Mutations in a minibinder against restriction endonuclease subunit R

The target was restriction endonuclease subunit R from Bacteroidota, or possibly one domain of it.

Target sequence: MLQPLNLPPYPFKITDENGQLFLFDEIRKKEVVLTPEEWVRQHFVQYLIREKNYPRSLIRLEGGLRLHGRARRSDIVVFNNLGEKVLLVECKAPSVKINQSVFDQIARYNMVHRIALLAVTNGLQHYYCRIDHHNESFDFIEALPDYQ

Starting binder sequence: DEERAKALAKGDIKELTKLFTPEDLADDEKFSLLFAAIAFMEDEKKFDALVKAFDEKMGNVLDPEYAREVKLWMKFIYAMFGAGGFEKFRKKQQ

Computed backbone of the complex, before any changes:
């Protein structure tokens, strides 16, 4: 069952094949298995595009794959027109309580990439942070800024 | 494990400072244990002492930029979760 989220409802192309739901991923241009986490991720992508004016061509999806080795990939990464990574989003299923362990994964990734704008969401709760890596400071913000 | 992280958060910070080695910071389980313990810390003076111990123990051991990032994330996790901070942050607007 497709759970309502704390995000605007968006039209998606969903198909049912023998009880398995699939959703058309317009960023990766292929069908993906529709899991609760994927439901959150796909909604957040549309939120970025439609509500925050992020260009579709600057959004890259790395989530939905199991990764082995040192650090997990981030779920959503957004670039600016200079090819720099400007936003990192970690998506979780709505049933997952956002706690410190979610931020461990972001911390590992960001030790290397030092992305200034972070988002963590389970589709019901959203947490946003701006990090100034140069001045070693951070700010918890109520909303993502629009794409600039 | 959550029980161990809680015990470390309430105990002598010297047990946590044992994790301040390049090997342990690179180890995913020990990295997670450190940050889990910080998330359960309620005493700001203990946290400040932990950060100071990190600087003293790792200041000449780690690459300076990496050390700054680790310290930044220690402060971030404490600000986000420690001393009940997460509850304040969770509800930003009425």
């Amino acid at each position: 069952m497709l759970q309502p989220l704390n995000l605007p409802p968006y039209p998606f192309k969903i198909t049912d094949e023998n009880g398995q739901l699939f959703l058309f991923d317009e960023i990766r241009k292929k069908e993906v298995v529709l899991t609760p986490e994927e439901w959150v991720r796909q909604h957040f992508v549309q939120y970025l595009i439609r509500e925050k004016n992020y260009p579709r061509s600057l959004i890259r999806l790395e989530g939905g794959l199991r990764l082995h080795g040192r650090a997990r990939r981030s779920d959503i990464v957004v670039f600016n027109n200079l090819g720099e990574k400007v936003l990192l989003v970690e998506c979780k299923a709505p049933s997952v309580k956002i706690n410190q362990s979610v931020f461990d994964q972001i911390a590992r990734y960001n030790m290397v990439h030092r992305i200034a704008l972070l988002a963590v969401t389970n589709g019901l709760q959203h947490y946003y942070c701006r990090i100034d890596h140069h001045n070693e400071s951070f700010d918890f913000i109520e909303a993502l800024p629009d794409y600039q | 494990d959550e029980e161990r992280a809680k015990a470390l958060a309430k105990g002598d910070i010297k047990e946590l400072t044992k994790l301040f080695t390049p090997e342990d910071l690179a180890d995913d389980e020990k990295f997670s244990l450190l940050f889990a313990a910080i998330a359960f810390m309620e005493d700001e003076k203990k946290f400040d002492a932990l950060v100071k111990a990190f600087d003293e123990k790792m200041g000449n051991v780690l690459d300076p930029e990496y050390a700054r990032e680790v310290k930044l994330w220690m402060k971030f996790i404490y600000a986000m979760f420690g001393a009940g901070g997460f509850e304040k942050f969770r509800k930003k607007q009425q």

All structures were predicted, and all effects came from comparing those predictions, with nothing measured.

The first design, with tyrosine in place of Val70 in helix 6 and lysine in place of Gly85 in helix 7, was predicted to bind more tightly and became the incumbent. Tyr70 lay against the target's Met111, as valine had, and position 85 made no lasting contact before or after. The larger ring may have covered the methionine better, but neither mutation was tested alone.

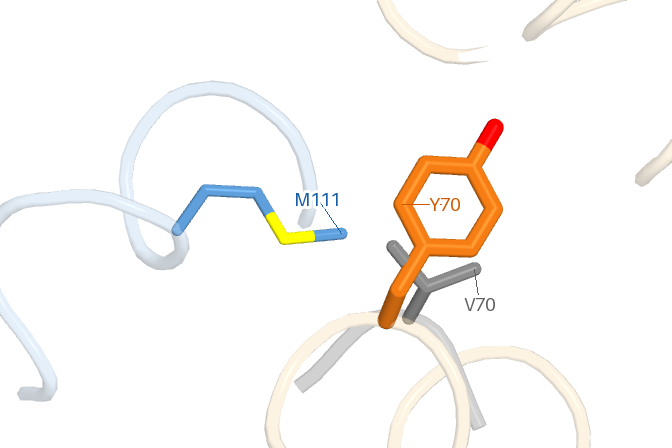
Tyrosine (orange) in place of Val70 (gray), beside the target's Met111 (blue). Throughout, dashed lines are the polar contacts of just the one model drawn; the description keeps to bonds found in a majority of the models.

Lysine in place of Glu29, in helix 4, was predicted to be tolerated but was not kept. Neither side chain engaged the target steadily, which probably explains why reversing the charge mattered little.

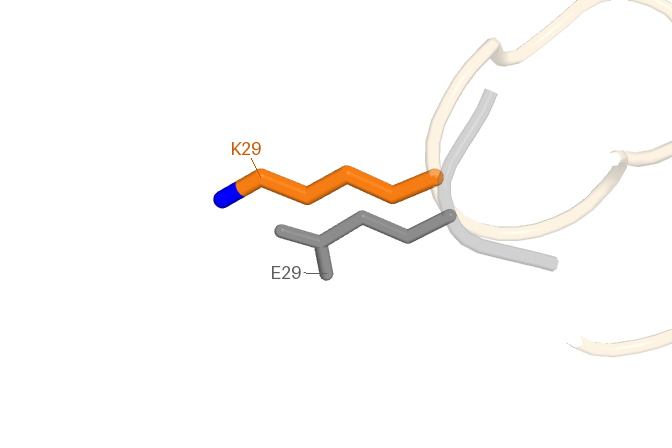
Lysine in place of Glu29, with no target residue near enough to draw.

A design with lysines in place of both Arg68 and Trp73, in helix 6, was predicted to bind more weakly. Arg68 had formed a salt bridge with the target's Glu136, and Trp73 had nestled among target residues Ile106, Ala107, Asn110, Met111, Leu118 and Ile131. Lys68 made no steady contact, while Lys73 kept only Met111 and brought a positive charge near the target's Arg108. Either mutation could have contributed.

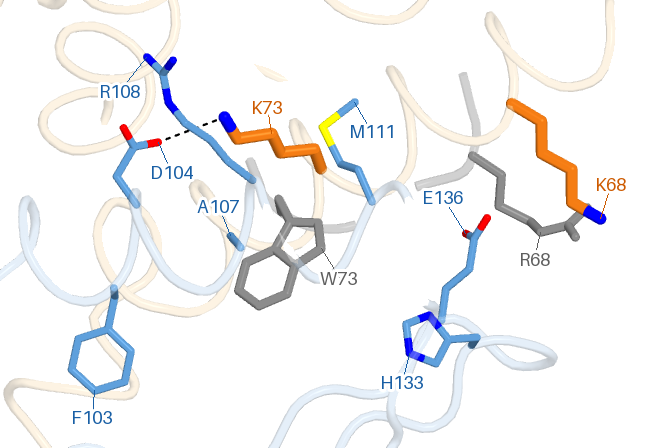
Lysines in place of Trp73 and Arg68, with target residues including Arg108, Met111 and Glu136.

Asparagine in place of Phe35 in helix 4, together with tyrosine in place of Arg68, was predicted to be severely damaging. Phe35 had only grazed the target's Gln100 and Asp104, and tyrosine could not supply the charge that had paired with its Glu136. The binder could not be placed reliably, so the new contacts were unknown.

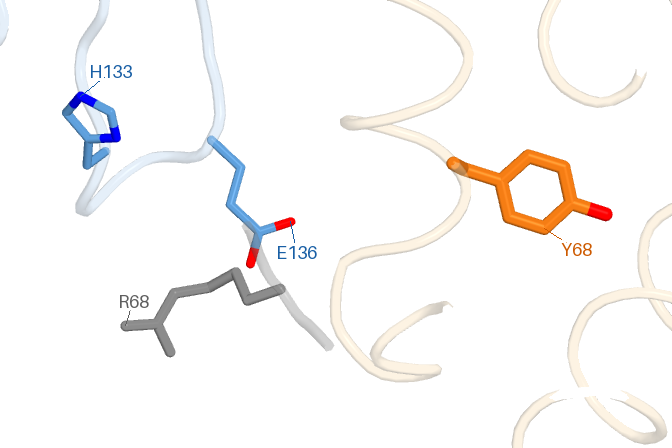
Tyrosine in place of Arg68, overlaid on the incumbent's pose near the target's His133 and Glu136.

With serine in place of Trp73 and methionine in place of Ala79, both in helix 6, the binder was predicted to bind more weakly. Of the tryptophan's target partners, serine reached only Met111. Met79 touched the target's Phe138, whereas alanine had also met Phe140. Losing the large indole ring was a plausible cause, though not an isolated one.

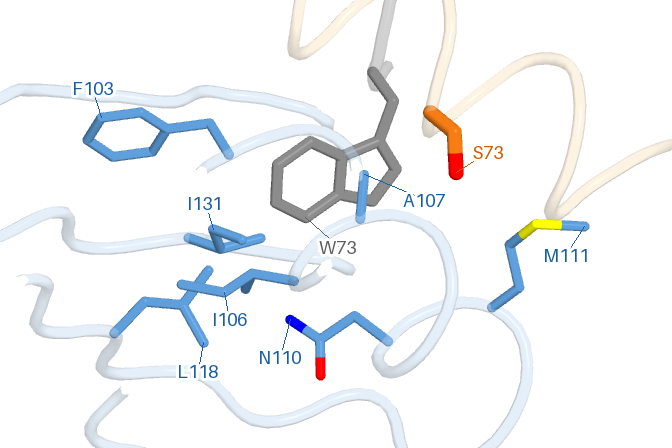
Serine in place of Trp73, with target residues including Ile106, Met111, Leu118 and Ile131.

Glutamate in place of Asp28 in helix 4 and tyrosine in place of Phe89 in helix 7 were together predicted to be tolerated, and the incumbent stood. The longer Glu28 rested more fully against the target's Arg108, but Tyr89 only brushed the target's Tyr127 and Phe140, where phenylalanine had packed. These effects may have cancelled.

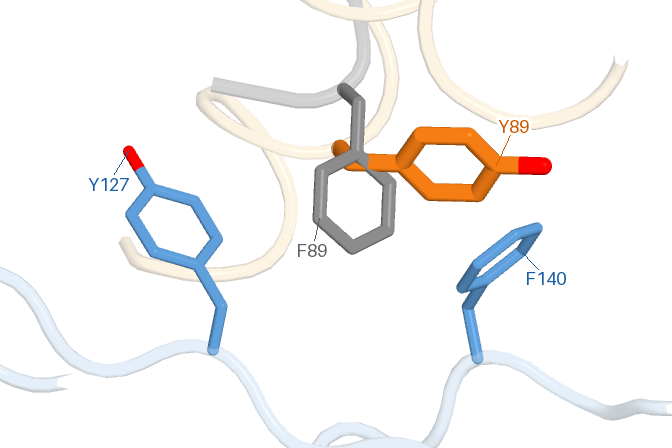
Tyrosine in place of Phe89, beside the target's Tyr127 and Phe140.

Aspartate in place of Gln93, in helix 7, left predicted binding about the same and was not adopted. The shorter side chain largely gave up glutamine's contact with the target's Tyr127, suggesting that this contact contributed little.

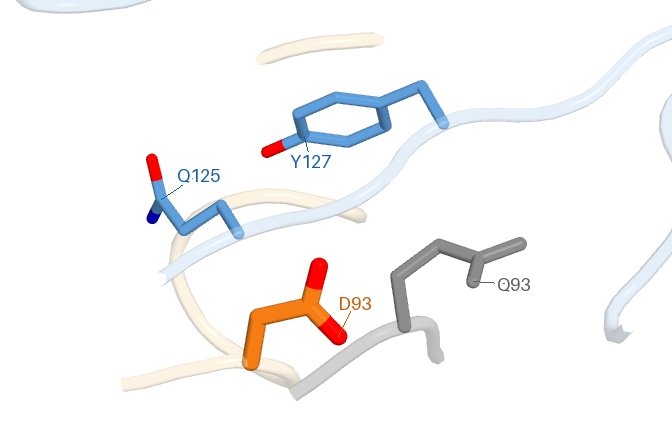
Aspartate in place of Gln93 near the target's Gln125 and Tyr127, with the earlier binder overlaid on the new pose.

Arginine in place of Met80, in helix 6, was predicted to be highly damaging. Methionine had sat among the target's Phe103, Tyr127 and Phe140, and the mutant had no dependable bound arrangement. This aromatic patch probably suited a flexible nonpolar chain much better than a charged one.

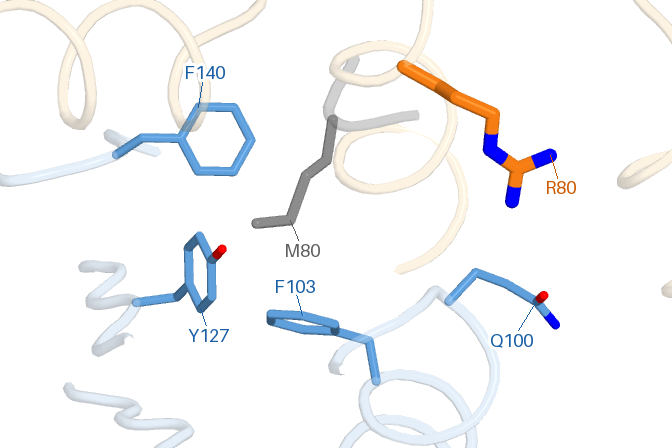
Arginine in place of Met80, overlaid on the incumbent's pose with the target's Gln100, Phe103, Tyr127 and Phe140.

A helix 6 design with valine in place of Arg68 and tyrosine in place of Phe81 was predicted to bind far more weakly. Val68 still touched the target's Glu136, but without a salt bridge. Tyr81 retained the packing against the target's Asn99, Gln100 and Phe103 and added hydrogen bonds to the backbone of Asn99 and Gln100. Elsewhere, the binder's Glu69 and Leu72 changed partners. The contacts did not clearly explain so large a loss.

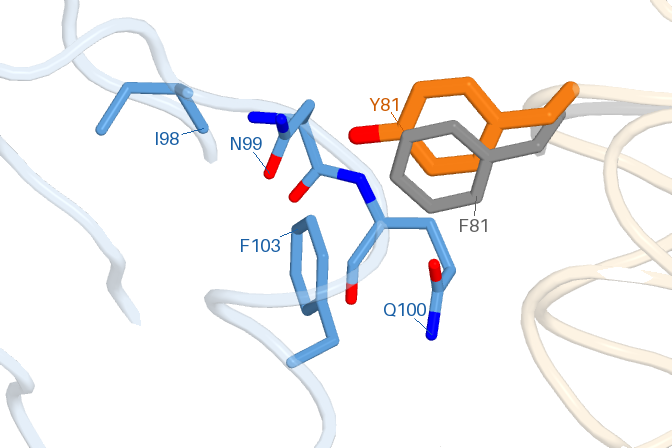
Tyrosine in place of Phe81, with the target's Ile98, Asn99, Gln100 and Phe103.

Lysine in place of Arg68, combined with isoleucine in place of Phe76 in the same helix, was predicted to be advantageous, and both were carried forward. Lys68 stayed against the target's Glu136 without the salt bridge, which therefore appeared dispensable. Ile76 kept the target's Phe138 and Phe140 as partners and exchanged Phe103 and Cys129 for Ile131. The branched side chain may have fitted these target strands better, although the gain belonged to the pair.

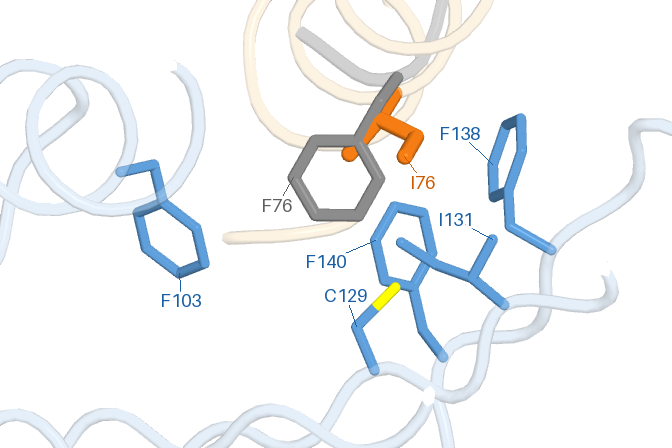
Isoleucine in place of Phe76, with the target's Phe103, Cys129, Ile131, Phe138 and Phe140.

Leucine in place of Ala36 in helix 4, with valine in place of Ile76, was predicted to be strongly damaging. No trustworthy placement of the binder emerged. Ala36 had lain just within reach of the target's Gln100, where leucine may have been too bulky, and valine may have been too short to fill the space against the target's Ile131, Phe138 and Phe140.

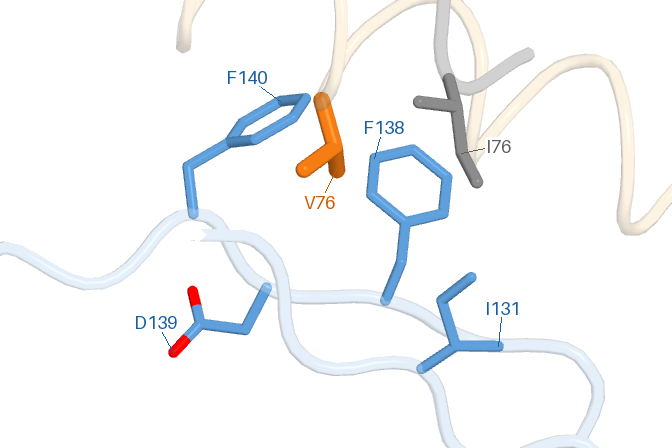
Valine in place of Ile76, overlaid on the incumbent's pose with the target's Ile131, Phe138, Asp139 and Phe140.

With asparagine in place of Lys85, in helix 7, the design was predicted to bind more tightly and became the incumbent. Lysine had by then come to rest on the target's Phe140, whereas asparagine made no steady contact. The benefit may have been indirect: the binder's Asp28 gained a backbone hydrogen bond to the target's Arg108, and the binder's Ile76 reached the target's Cys129.

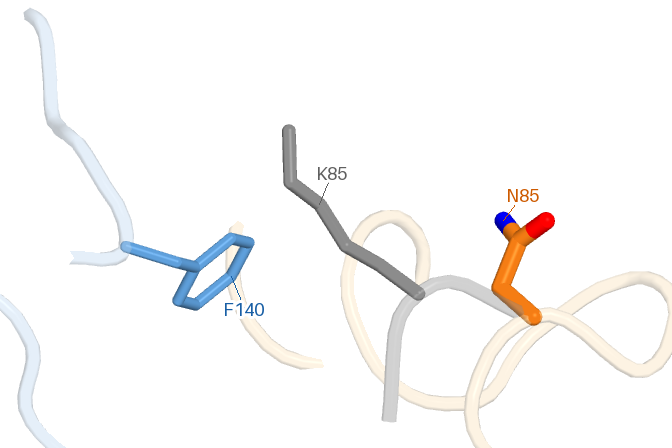
Asparagine in place of Lys85, near the target's Phe140.

Serines in place of Ala36 in helix 4 and Glu69 in helix 6 were predicted to be damaging. Position 36 still only skimmed the target's Gln100. Glu69 had lain along the target's Asn110, Met111 and Arg114 and hydrogen-bonded to its His133, whereas Ser69 touched Met111 and bonded to Arg114. The shorter reach at position 69 was a possible cause.

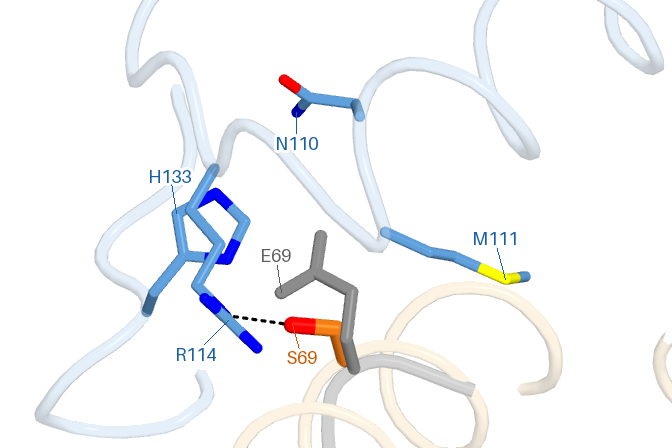
Serine in place of Glu69, with the target's Asn110, Met111, Arg114 and His133.

Glycine in place of Glu69 and methionine in place of Trp73 gave a design predicted to bind more weakly. Glycine retained only a glancing contact with the target's Met111. Methionine, although nonpolar, met only the target's Ala107 and Met111, losing Ile106, Asn110, Leu118 and Ile131. Both mutations thinned the interface, and their effects could not be separated.

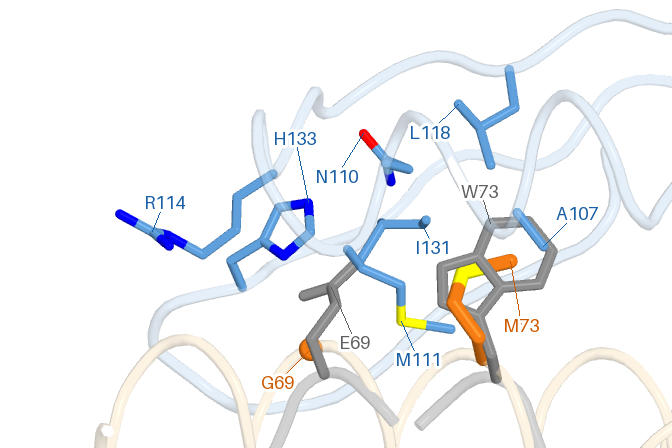
Methionine in place of Trp73 and glycine in place of Glu69, with target residues including Ala107, Met111, Arg114 and His133.

Leucine in place of Phe81, in helix 6, was predicted to be severely damaging. It held on to the target's Gln100 but lost Asn99 and Phe103, and the binder's Asp28 and Ser32 lost hydrogen bonds to the target's Arg108. Hydrophobicity alone was apparently insufficient without the ring's size and flat shape.

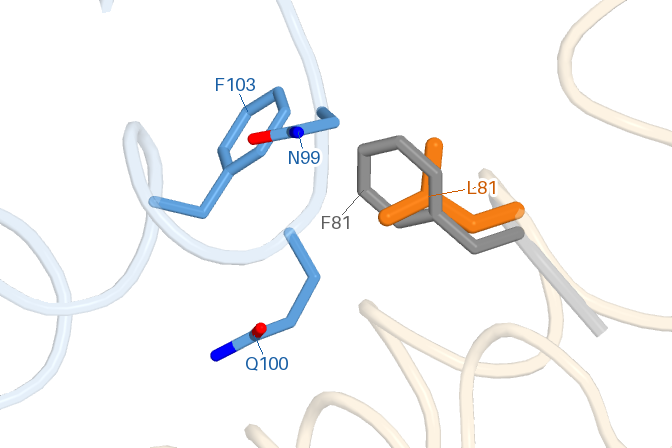
Leucine in place of Phe81, with the target's Asn99, Gln100 and Phe103.

With asparagine in place of Glu69, the binder was predicted to bind more weakly. Asparagine still touched the target's Met111 and Arg114, but hydrogen-bonded to the backbone of Asn110 and Met111 instead of to His133. The new bonds seemingly did not make up for glutamate's length and charge.

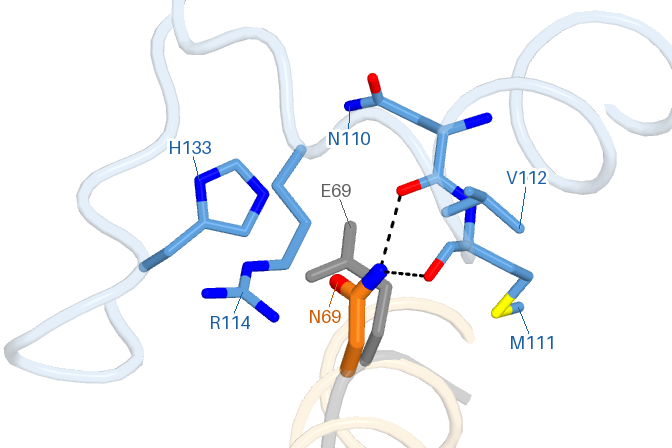
Asparagine in place of Glu69, with target residues including Asn110, Met111, Arg114 and His133.

The best design overall carried lysine in place of Arg68, tyrosine in place of Val70, isoleucine in place of Phe76 and asparagine in place of Gly85. It was predicted to bind far more tightly than the starting binder, and its interface was modelled with confidence.

Final binder sequence: DEERAKALAKGDIKELTKLFTPEDLADDEKFSLLFAAIAFMEDEKKFDALVKAFDEKMGNVLDPEYAKEYKLWMKIIYAMFGAGNFEKFRKKQQ

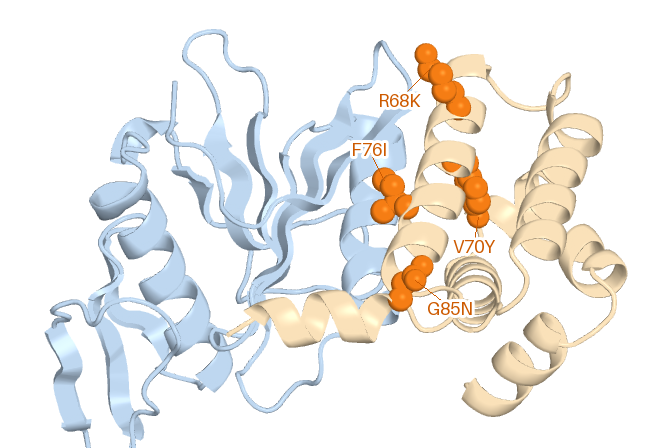
The final complex, with the target pale blue, the binder pale orange and the side chains that differ from the start as orange spheres.

Overall, the predictions favored a binder that presented a largely nonpolar face of helix 6 to the target. This meant tryptophan at 73, spanning from the target's Ala107 and Met111 to its Leu118 and Ile131; methionine at 80, against the target's Phe103 and Phe140; and phenylalanine at 81, beside the target's Asn99, Gln100 and Phe103. Isoleucine at 76, on the target's strands, and tyrosine at 70, on its Met111, were also favored, although they, like Trp73, were judged only through paired mutations. At 69, a long acidic side chain reaching the target's His133 was preferred. On the flanks, the binder's Asp28, Phe31 and Ser32 met the target's Arg108, and the binder's Phe86 and Phe89 met the target's Tyr127. At 85, neutral asparagine was preferred to lysine.

The predictions disfavored arginine at 80, leucine at 81 and shorter side chains at 69, as well as every design that replaced Trp73. Designs containing tyrosine at 81, valine at 76, asparagine at 35 or leucine at 36 also fared very poorly, though each carried a second mutation. New hydrogen bonds did not by themselves signal tighter predicted binding.